Student: The target is an archaeal PemK family protein.

Target sequence: MAYAQGSVVIAPATFKRGQRPYLVVSNADRPFFGDRYTVAVITSTERDDAVPIAERSLTEGELKTYPSYVSPWSLHVFPEQDIVKRVAQVDTGTMRTVADRIQAFTRVL

Starting binder: SIEELAKIFLKDPEAVELFLDDLHDIAVFAVQVKGSDEADAKKDYNEIKSILFEAAKDEKKSVELVAEVYKKSDEFFEKNGITDKEYNDYYQ

The predicted pose of the binder on its target:
């Protein structure tokens, strides 16, 4: 099973017990797609350059609380076995904004 | 371990911010889903935040203060009736 770009998935948190939502930002062209996923943190904390997720930003599923925010600078890699489940899908417009922010933080200066 | 976490928080401000983002998520869940009082949840969040900031700059006390951070985080779950299953599950 493969998690498509724009999937909201549940996976382990780093510094607190339990799990939290992440946004799959990698697409099918990522090396090891299906086995590894590049994800961005989703949090209730609003920070500069974060991308908001409202209910209308989801084409499928839901989050537990709103608004939520994607942190495009907070990228992680998860193996498929660490992903518990998919809970939502983010719309293409929001995904484009996230991709643009990731590119803004990785371009050569 | 608490000792390893204390070392990380002393030298990595992003780790501090990630922990606080996780705690803020729990506080919002307590208010929006469990119906907890917003002022009380904000007060508890700010108390833990203050202890963590002190842990991040006081190498001598860092282990003790990080242990207190995790103890108070657990107490926050308990006070607001939040189980790991309930918080981690996305039910409609």
């Amino acid at each position: 099973m493969a998690y498509a770009q724009g999937s909201v998935v549940i996976a382990p948190a780093t510094f607190k017990r339990g799990q939290r939502p992440y946004l799959v930002v990698s697409n099918a062209d990522r090396p090891f797609f299906g086995d590894r996923y590049t994800v961005a943190v989703i949090t209730s904390t609003e920070r500069d350059d974060a991308v908001p997720i409202a209910e209308r930003s989801l084409t499928e599923g839901e989050l537990k609380t709103y608004p939520s925010y994607v942190s495009p600078w907070s990228l992680h890699v998860f193996p498929e076995q660490d992903i518990v489940k998919r809970v939502a899908q983010v719309d293409t417009g929001t995904m484009r904004t996230v991709a643009d922010r990731i590119q803004a933080f990785t371009r050569v200066l | 371990s608490i000792e390893e976490l204390a070392k990380i928080f002393l030298k990595d401000p992003e780790a501090v911010e990630l922990f606080l983002d996780d705690l803020h998520d729990i506080a919002v869940f307590a208010v929006q889903v469990k119906g907890s009082d917003e002022a009380d949840a904000k007060k508890d969040y700010n108390e833990i935040k203050s202890i963590l900031f002190e842990a991040a700059k006081d190498e001598k006390k860092s282990v003790e203060l990080v242990a207190e951070v995790y103890k108070k985080s657990d107490e926050f779950f308990e006070k607001n009736g939040i189980t790991d299953k309930e918080y981690n599950d996305y039910y409609q």

All structures and binding outcomes here are computed, not measured.

The first candidate is Y90W/Y91W. Binder Tyr90 rests against target Ile10, Lys64 and Val87, while binder Tyr91 only grazes the target. Does the pair favour or disfavour binding?

Tutor: It favours predicted binding and is carried forward. Trp90 keeps only target Lys64, but Trp91 lies against target Ile10 and Pro21 and hydrogen-bonds to the Gln19 backbone. The larger ring may fill that patch better, though neither change is tested alone.

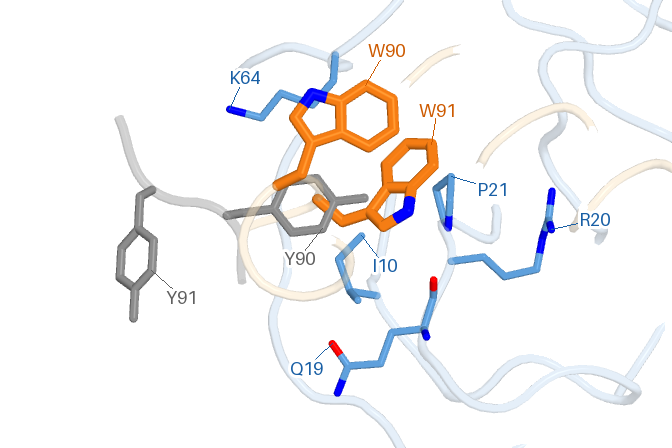
Y90W/Y91W near target Ile10, Gln19, Pro21 and Lys64, with old side chains gray, new ones orange and target residues blue. These views use one predicted model apiece and draw its polar contacts as dashes; the text counts only contacts that most of the models share.

Student: Binder Asp21 and Asp22 form salt bridges with target Arg47 and Arg20, respectively. Is D21N/D22H predicted to strengthen or weaken binding?

Tutor: It is predicted to weaken it. His22 hydrogen-bonds to target Arg20 and the Arg17 backbone, but both salt bridges disappear. This basic surface probably prefers acidic partners.

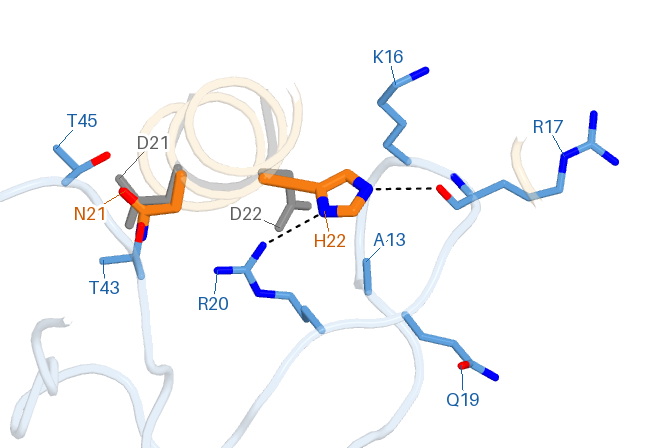
D21N/D22H near target Arg17, Arg20 and Thr43.

Student: Leu5, in binder helix 1, just brushes target Phe15. Suppose L5F were introduced. What would happen to binding?

Tutor: It would probably weaken. The new ring meets target Phe15, but binder Ile8 and Tyr70 lose their contacts with that residue, suggesting that extra bulk disturbs the pocket.

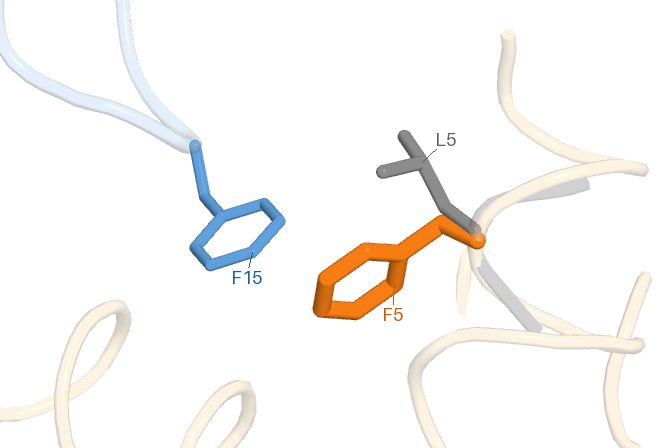
L5F beside target Phe15.

Student: Binder Asp22 pairs with target Arg20, and binder Tyr70 hydrogen-bonds to the target's Phe15 backbone. Is D22Q/Y70W worse than the best design so far?

Tutor: Yes, predicted binding is worse. Gln22 reaches the target's Arg17 backbone but cannot form a salt bridge, and Trp70 finds no lasting contact. Either loss could matter.

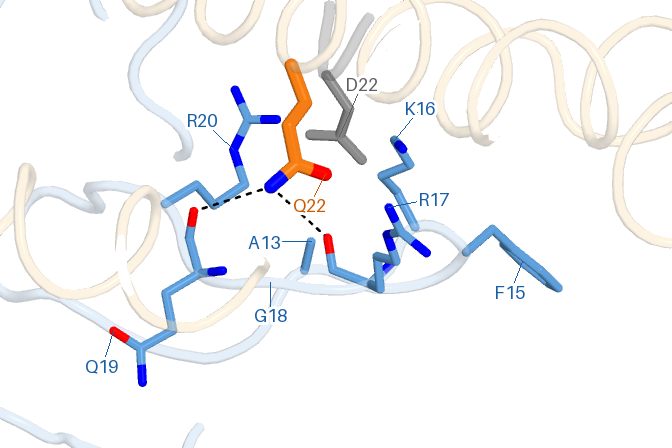
D22Q near target Lys16, Arg17 and Arg20.

Student: Glu14, in binder helix 2, hydrogen-bonds to target Ser74. Is E14Q going to bind worse?

Tutor: No, it is predicted to bind far better, and the change is kept. Gln14 retains that bond, while binder Glu17 gains contact with target Trp73 and binder Asp21 hydrogen-bonds to target Thr43. A neutral amide may be easier to bury here than a charge.

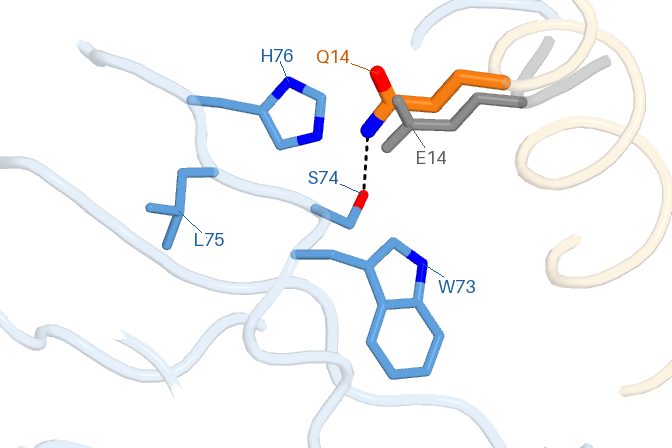
E14Q near target Trp73 and Ser74.

Student: Binder Glu17 forms a salt bridge with target Arg47 and a hydrogen bond with target Trp73; binder Tyr87 skims target Gln19. Does E17L/Y87F favour or disfavour binding?

Tutor: It strongly disfavours predicted binding. Leu17 still touches target Arg47 but makes neither polar interaction. That seems the likelier cause, since Phe87 remains peripheral.

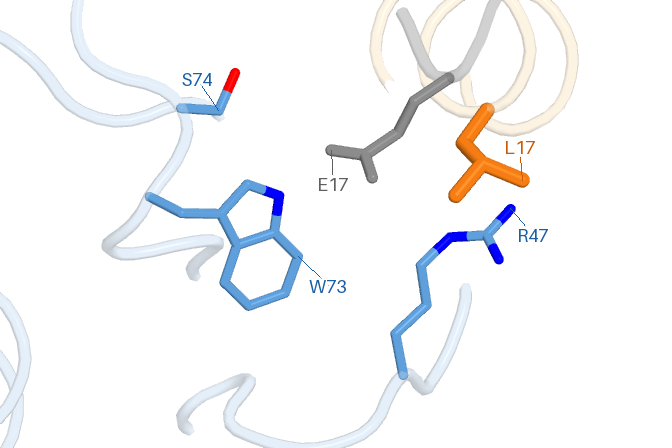
E17L near target Arg47 and Trp73.

Student: Binder Phe9 lightly touches target Phe15. The binder's terminal Gln92 hydrogen-bonds to target Gln19 and, through its backbone, to target Lys85. Should F9N/Q92R strengthen or weaken binding?

Tutor: It is predicted to weaken it greatly. Arg92 gains target Val84 but gives up the Gln19 bond, while binder Asn9, Leu5 and Tyr70 lose contacts with target Phe15. Both sites may contribute.

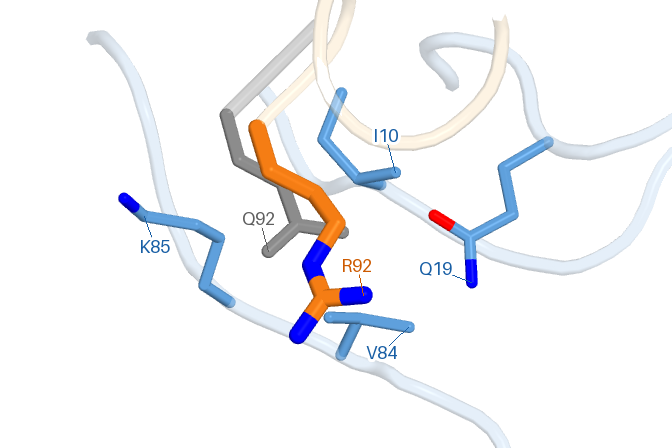
Q92R near target Gln19, Val84 and Lys85.

Student: Binder Asp21 bonds with target Thr43 and Arg47, and binder Asp84 pairs with target Arg17. What would D21Q/D84E do?

Tutor: Binding would probably fall sharply. Both new side chains touch the target, but neither forms a salt bridge. Glu84 is still acidic, so geometry appears to matter alongside charge.

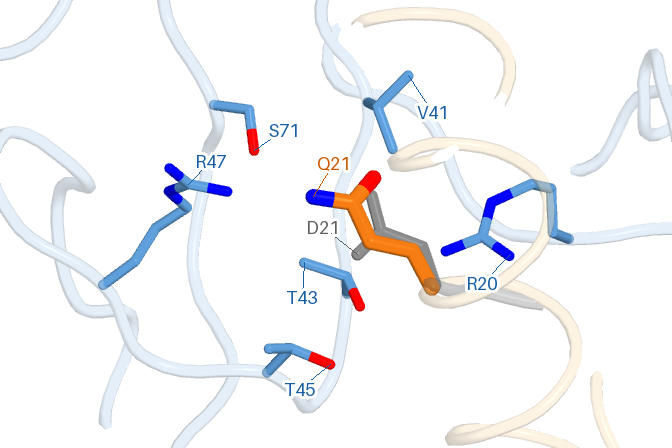
D21Q near target Thr43, Thr45 and Arg47.

Student: Binder Gln14 hydrogen-bonds to target Ser74, and binder Trp90 leans on target Lys64. Is Q14N/W90Y worse than the best design so far?

Tutor: Yes, it is computed to be worse. Tyr90 adds hydrogen bonds to target Thr65 and the Lys64 backbone, but Asn14 loses its partner, perhaps because it is too short. The two effects cannot be separated.

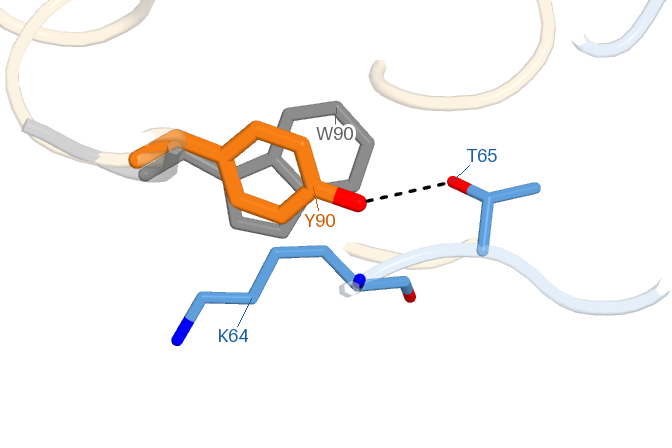
W90Y near target Lys64 and Thr65.

Student: Ile26, in binder helix 2, sits against target Lys16. Is I26Y going to bind worse?

Tutor: No, it is expected to bind about equally, so Ile26 stays. Tyrosine touches the same lysine, although binder Ser73 loses its hydrogen bond there. The ring seems to offer no net advantage.

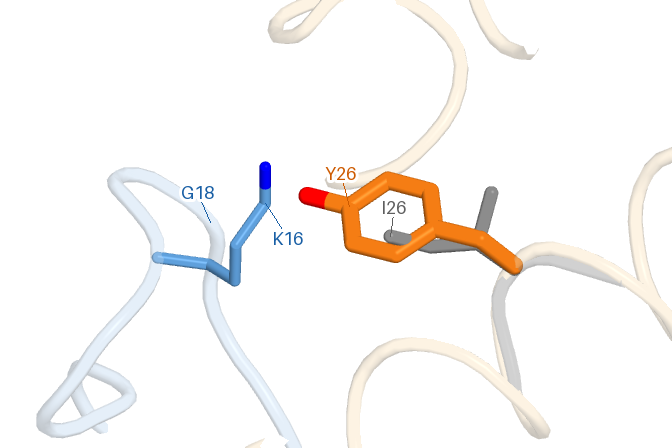
I26Y near target Lys16 and Gly18.

Student: Binder Asp25 pairs with target Arg20 and hydrogen-bonds to target Ser44. Binder Gln32 bonds to target Thr65 and the Lys64 backbone. Does D25I/Q32L favour or disfavour binding?

Tutor: It heavily disfavours modelled binding. Ile25 hardly reaches the target, and Leu32 has no stable partner. Hydrophobic side chains presumably cannot replace this polar network.

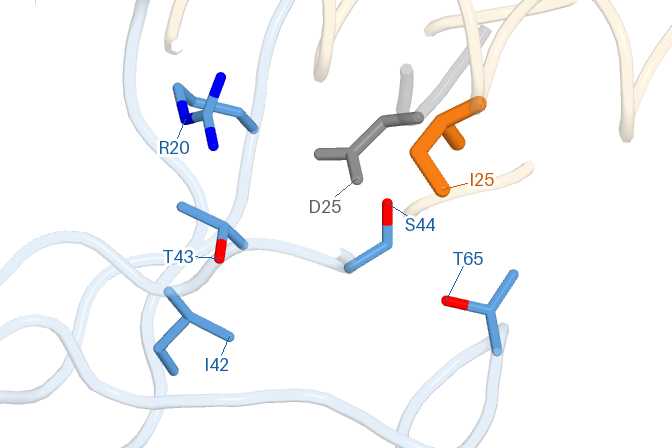
D25I near target Arg20, Ser44 and Thr65.

Student: Binder Gln92 engages target Gln19 and Lys85. Is Q92W predicted to strengthen or weaken binding?

Tutor: It is predicted to weaken it substantially. Trp92 lies against target Val84 and Lys85 but, like arginine, loses the bond to target Gln19. Binder Trp91 also parts from target Lys64. Added bulk apparently does not compensate.

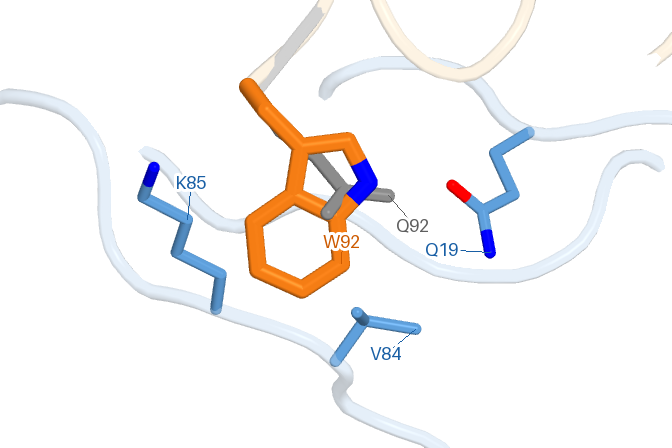
Q92W near target Gln19, Val84 and Lys85.

Student: Binder Asp25 holds target Arg20 and Ser44, while binder Tyr87 scarcely meets target Gln19. Suppose D25S/Y87R were introduced. What would happen?

Tutor: Binding would likely be much weaker. Ser25 keeps a bond to the target's Ser44 backbone but loses the salt bridge, and Arg87 brings positive charge close to target Arg17. Lost attraction and new repulsion may both hurt.

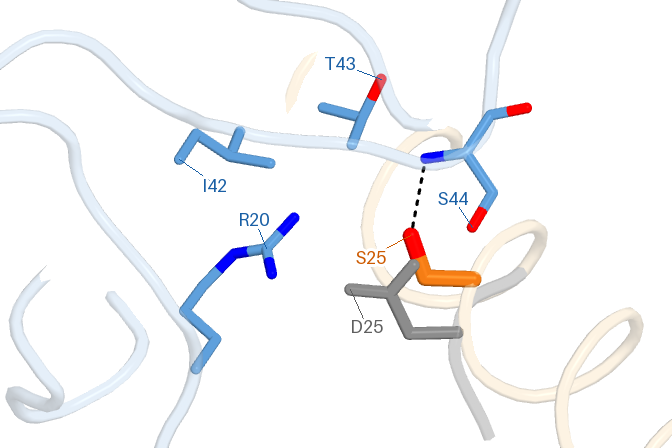
D25S near target Arg20, Thr43 and Ser44.

Student: Binder Asp22 touches target Lys16 and pairs with target Arg20. Phe77, in binder helix 4, grazes that lysine. Is D22E/F77D worse than the best design so far?

Tutor: No, it is predicted to be better, and both changes are kept. Glu22 trades the salt bridge for hydrogen bonds to the backbone of target Thr14, Phe15 and Lys16, while Asp77 pairs with target Arg17. The longer acid may fit this loop better, but either change could explain the gain.

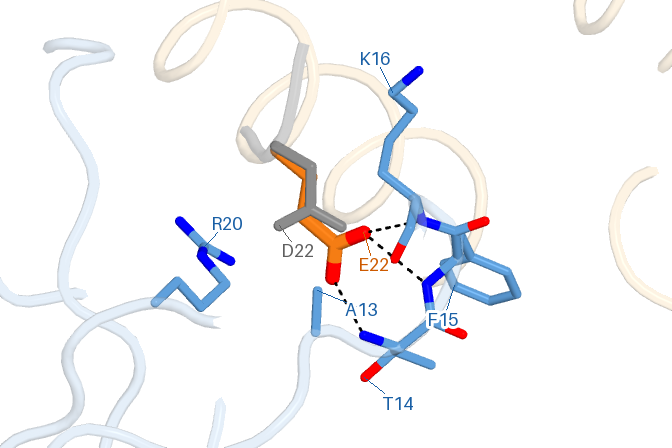
D22E near target Thr14, Phe15, Lys16 and Arg20.

Student: Binder Ser73 hydrogen-bonds to target Lys16, and binder Trp91 covers target Ile10, Arg20, Pro21 and Lys64. Is S73D/W91A going to bind worse?

Tutor: Yes, far worse in the prediction. Asp73 gains a salt bridge with target Lys16, but Ala91 loses nearly all of the ring's packing and its bond to the target's Gln19 backbone. That loss probably dominates.

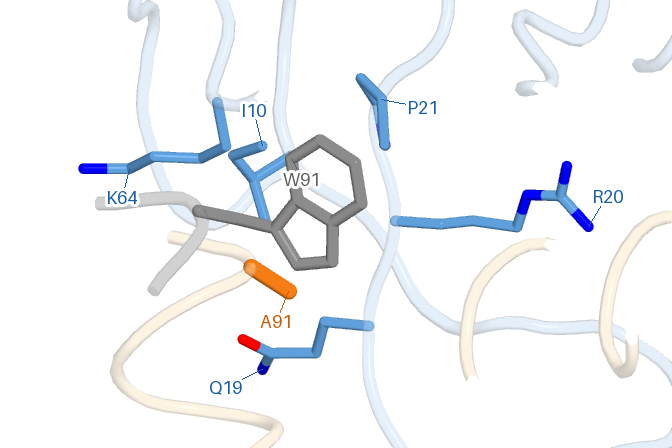
W91A near target Ile10, Gln19 and Pro21.

Student: Binder Glu17 and Asp21 both form salt bridges with target Arg47. Does E17R/D21N favour or disfavour binding?

Tutor: It strongly disfavours predicted binding. Asn21 hydrogen-bonds to that arginine, but both salt bridges vanish and binder Arg17 places a like charge beside it, probably adding repulsion.

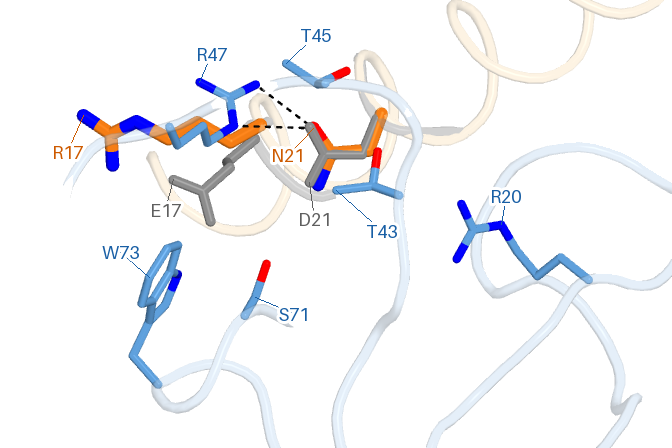
E17R/D21N near target Thr43, Arg47 and Trp73.

Student: Which design is best overall?

Tutor: The one carrying E14Q/D22E/F77D/Y90W/Y91W. It is predicted to bind far better than the start, with a confidently modelled interface.

Final sequence: SIEELAKIFLKDPQAVELFLDELHDIAVFAVQVKGSDEADAKKDYNEIKSILFEAAKDEKKSVELVAEVYKKSDEFDEKNGITDKEYNDWWQ

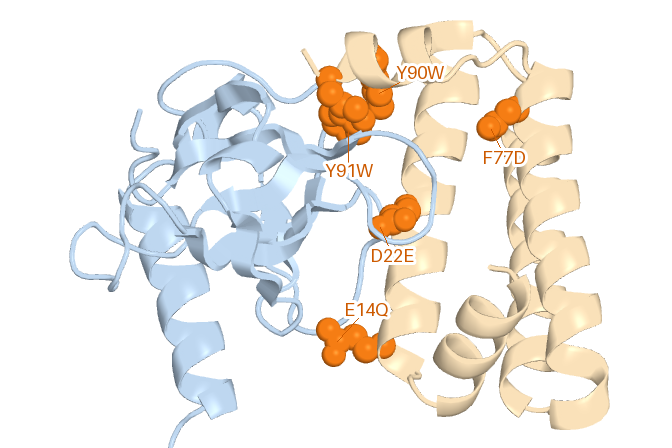
The final complex, with the target pale blue, the binder pale orange and side chains that differ from the start as orange spheres.

Student: What does this target want from a binder?

Tutor: The predictions favour well-placed acids. On binder helix 2, Glu17 and Asp21 face target Arg47, Asp25 faces target Arg20 and Ser44, and Glu22 meets the loop backbone around target Phe15. Binder Asp74, Asp77 and Asp84 gather around target Arg17.

They also favour a hydrophobic pocket for target Phe15, lined by binder Leu5, Ile8, Phe9, Ala15, Leu18 and Phe19, and a large ring at binder position 91 over target Ile10 and Pro21. Glutamine is preferred at binder positions 14 and 92, while position 26 tolerates tyrosine.

They argue against neutralising the helix 2 acids, placing positive charge beside the target's arginines, enlarging binder positions 5 or 92, or shrinking position 91. Preferences drawn from paired changes remain less certain than those tested singly.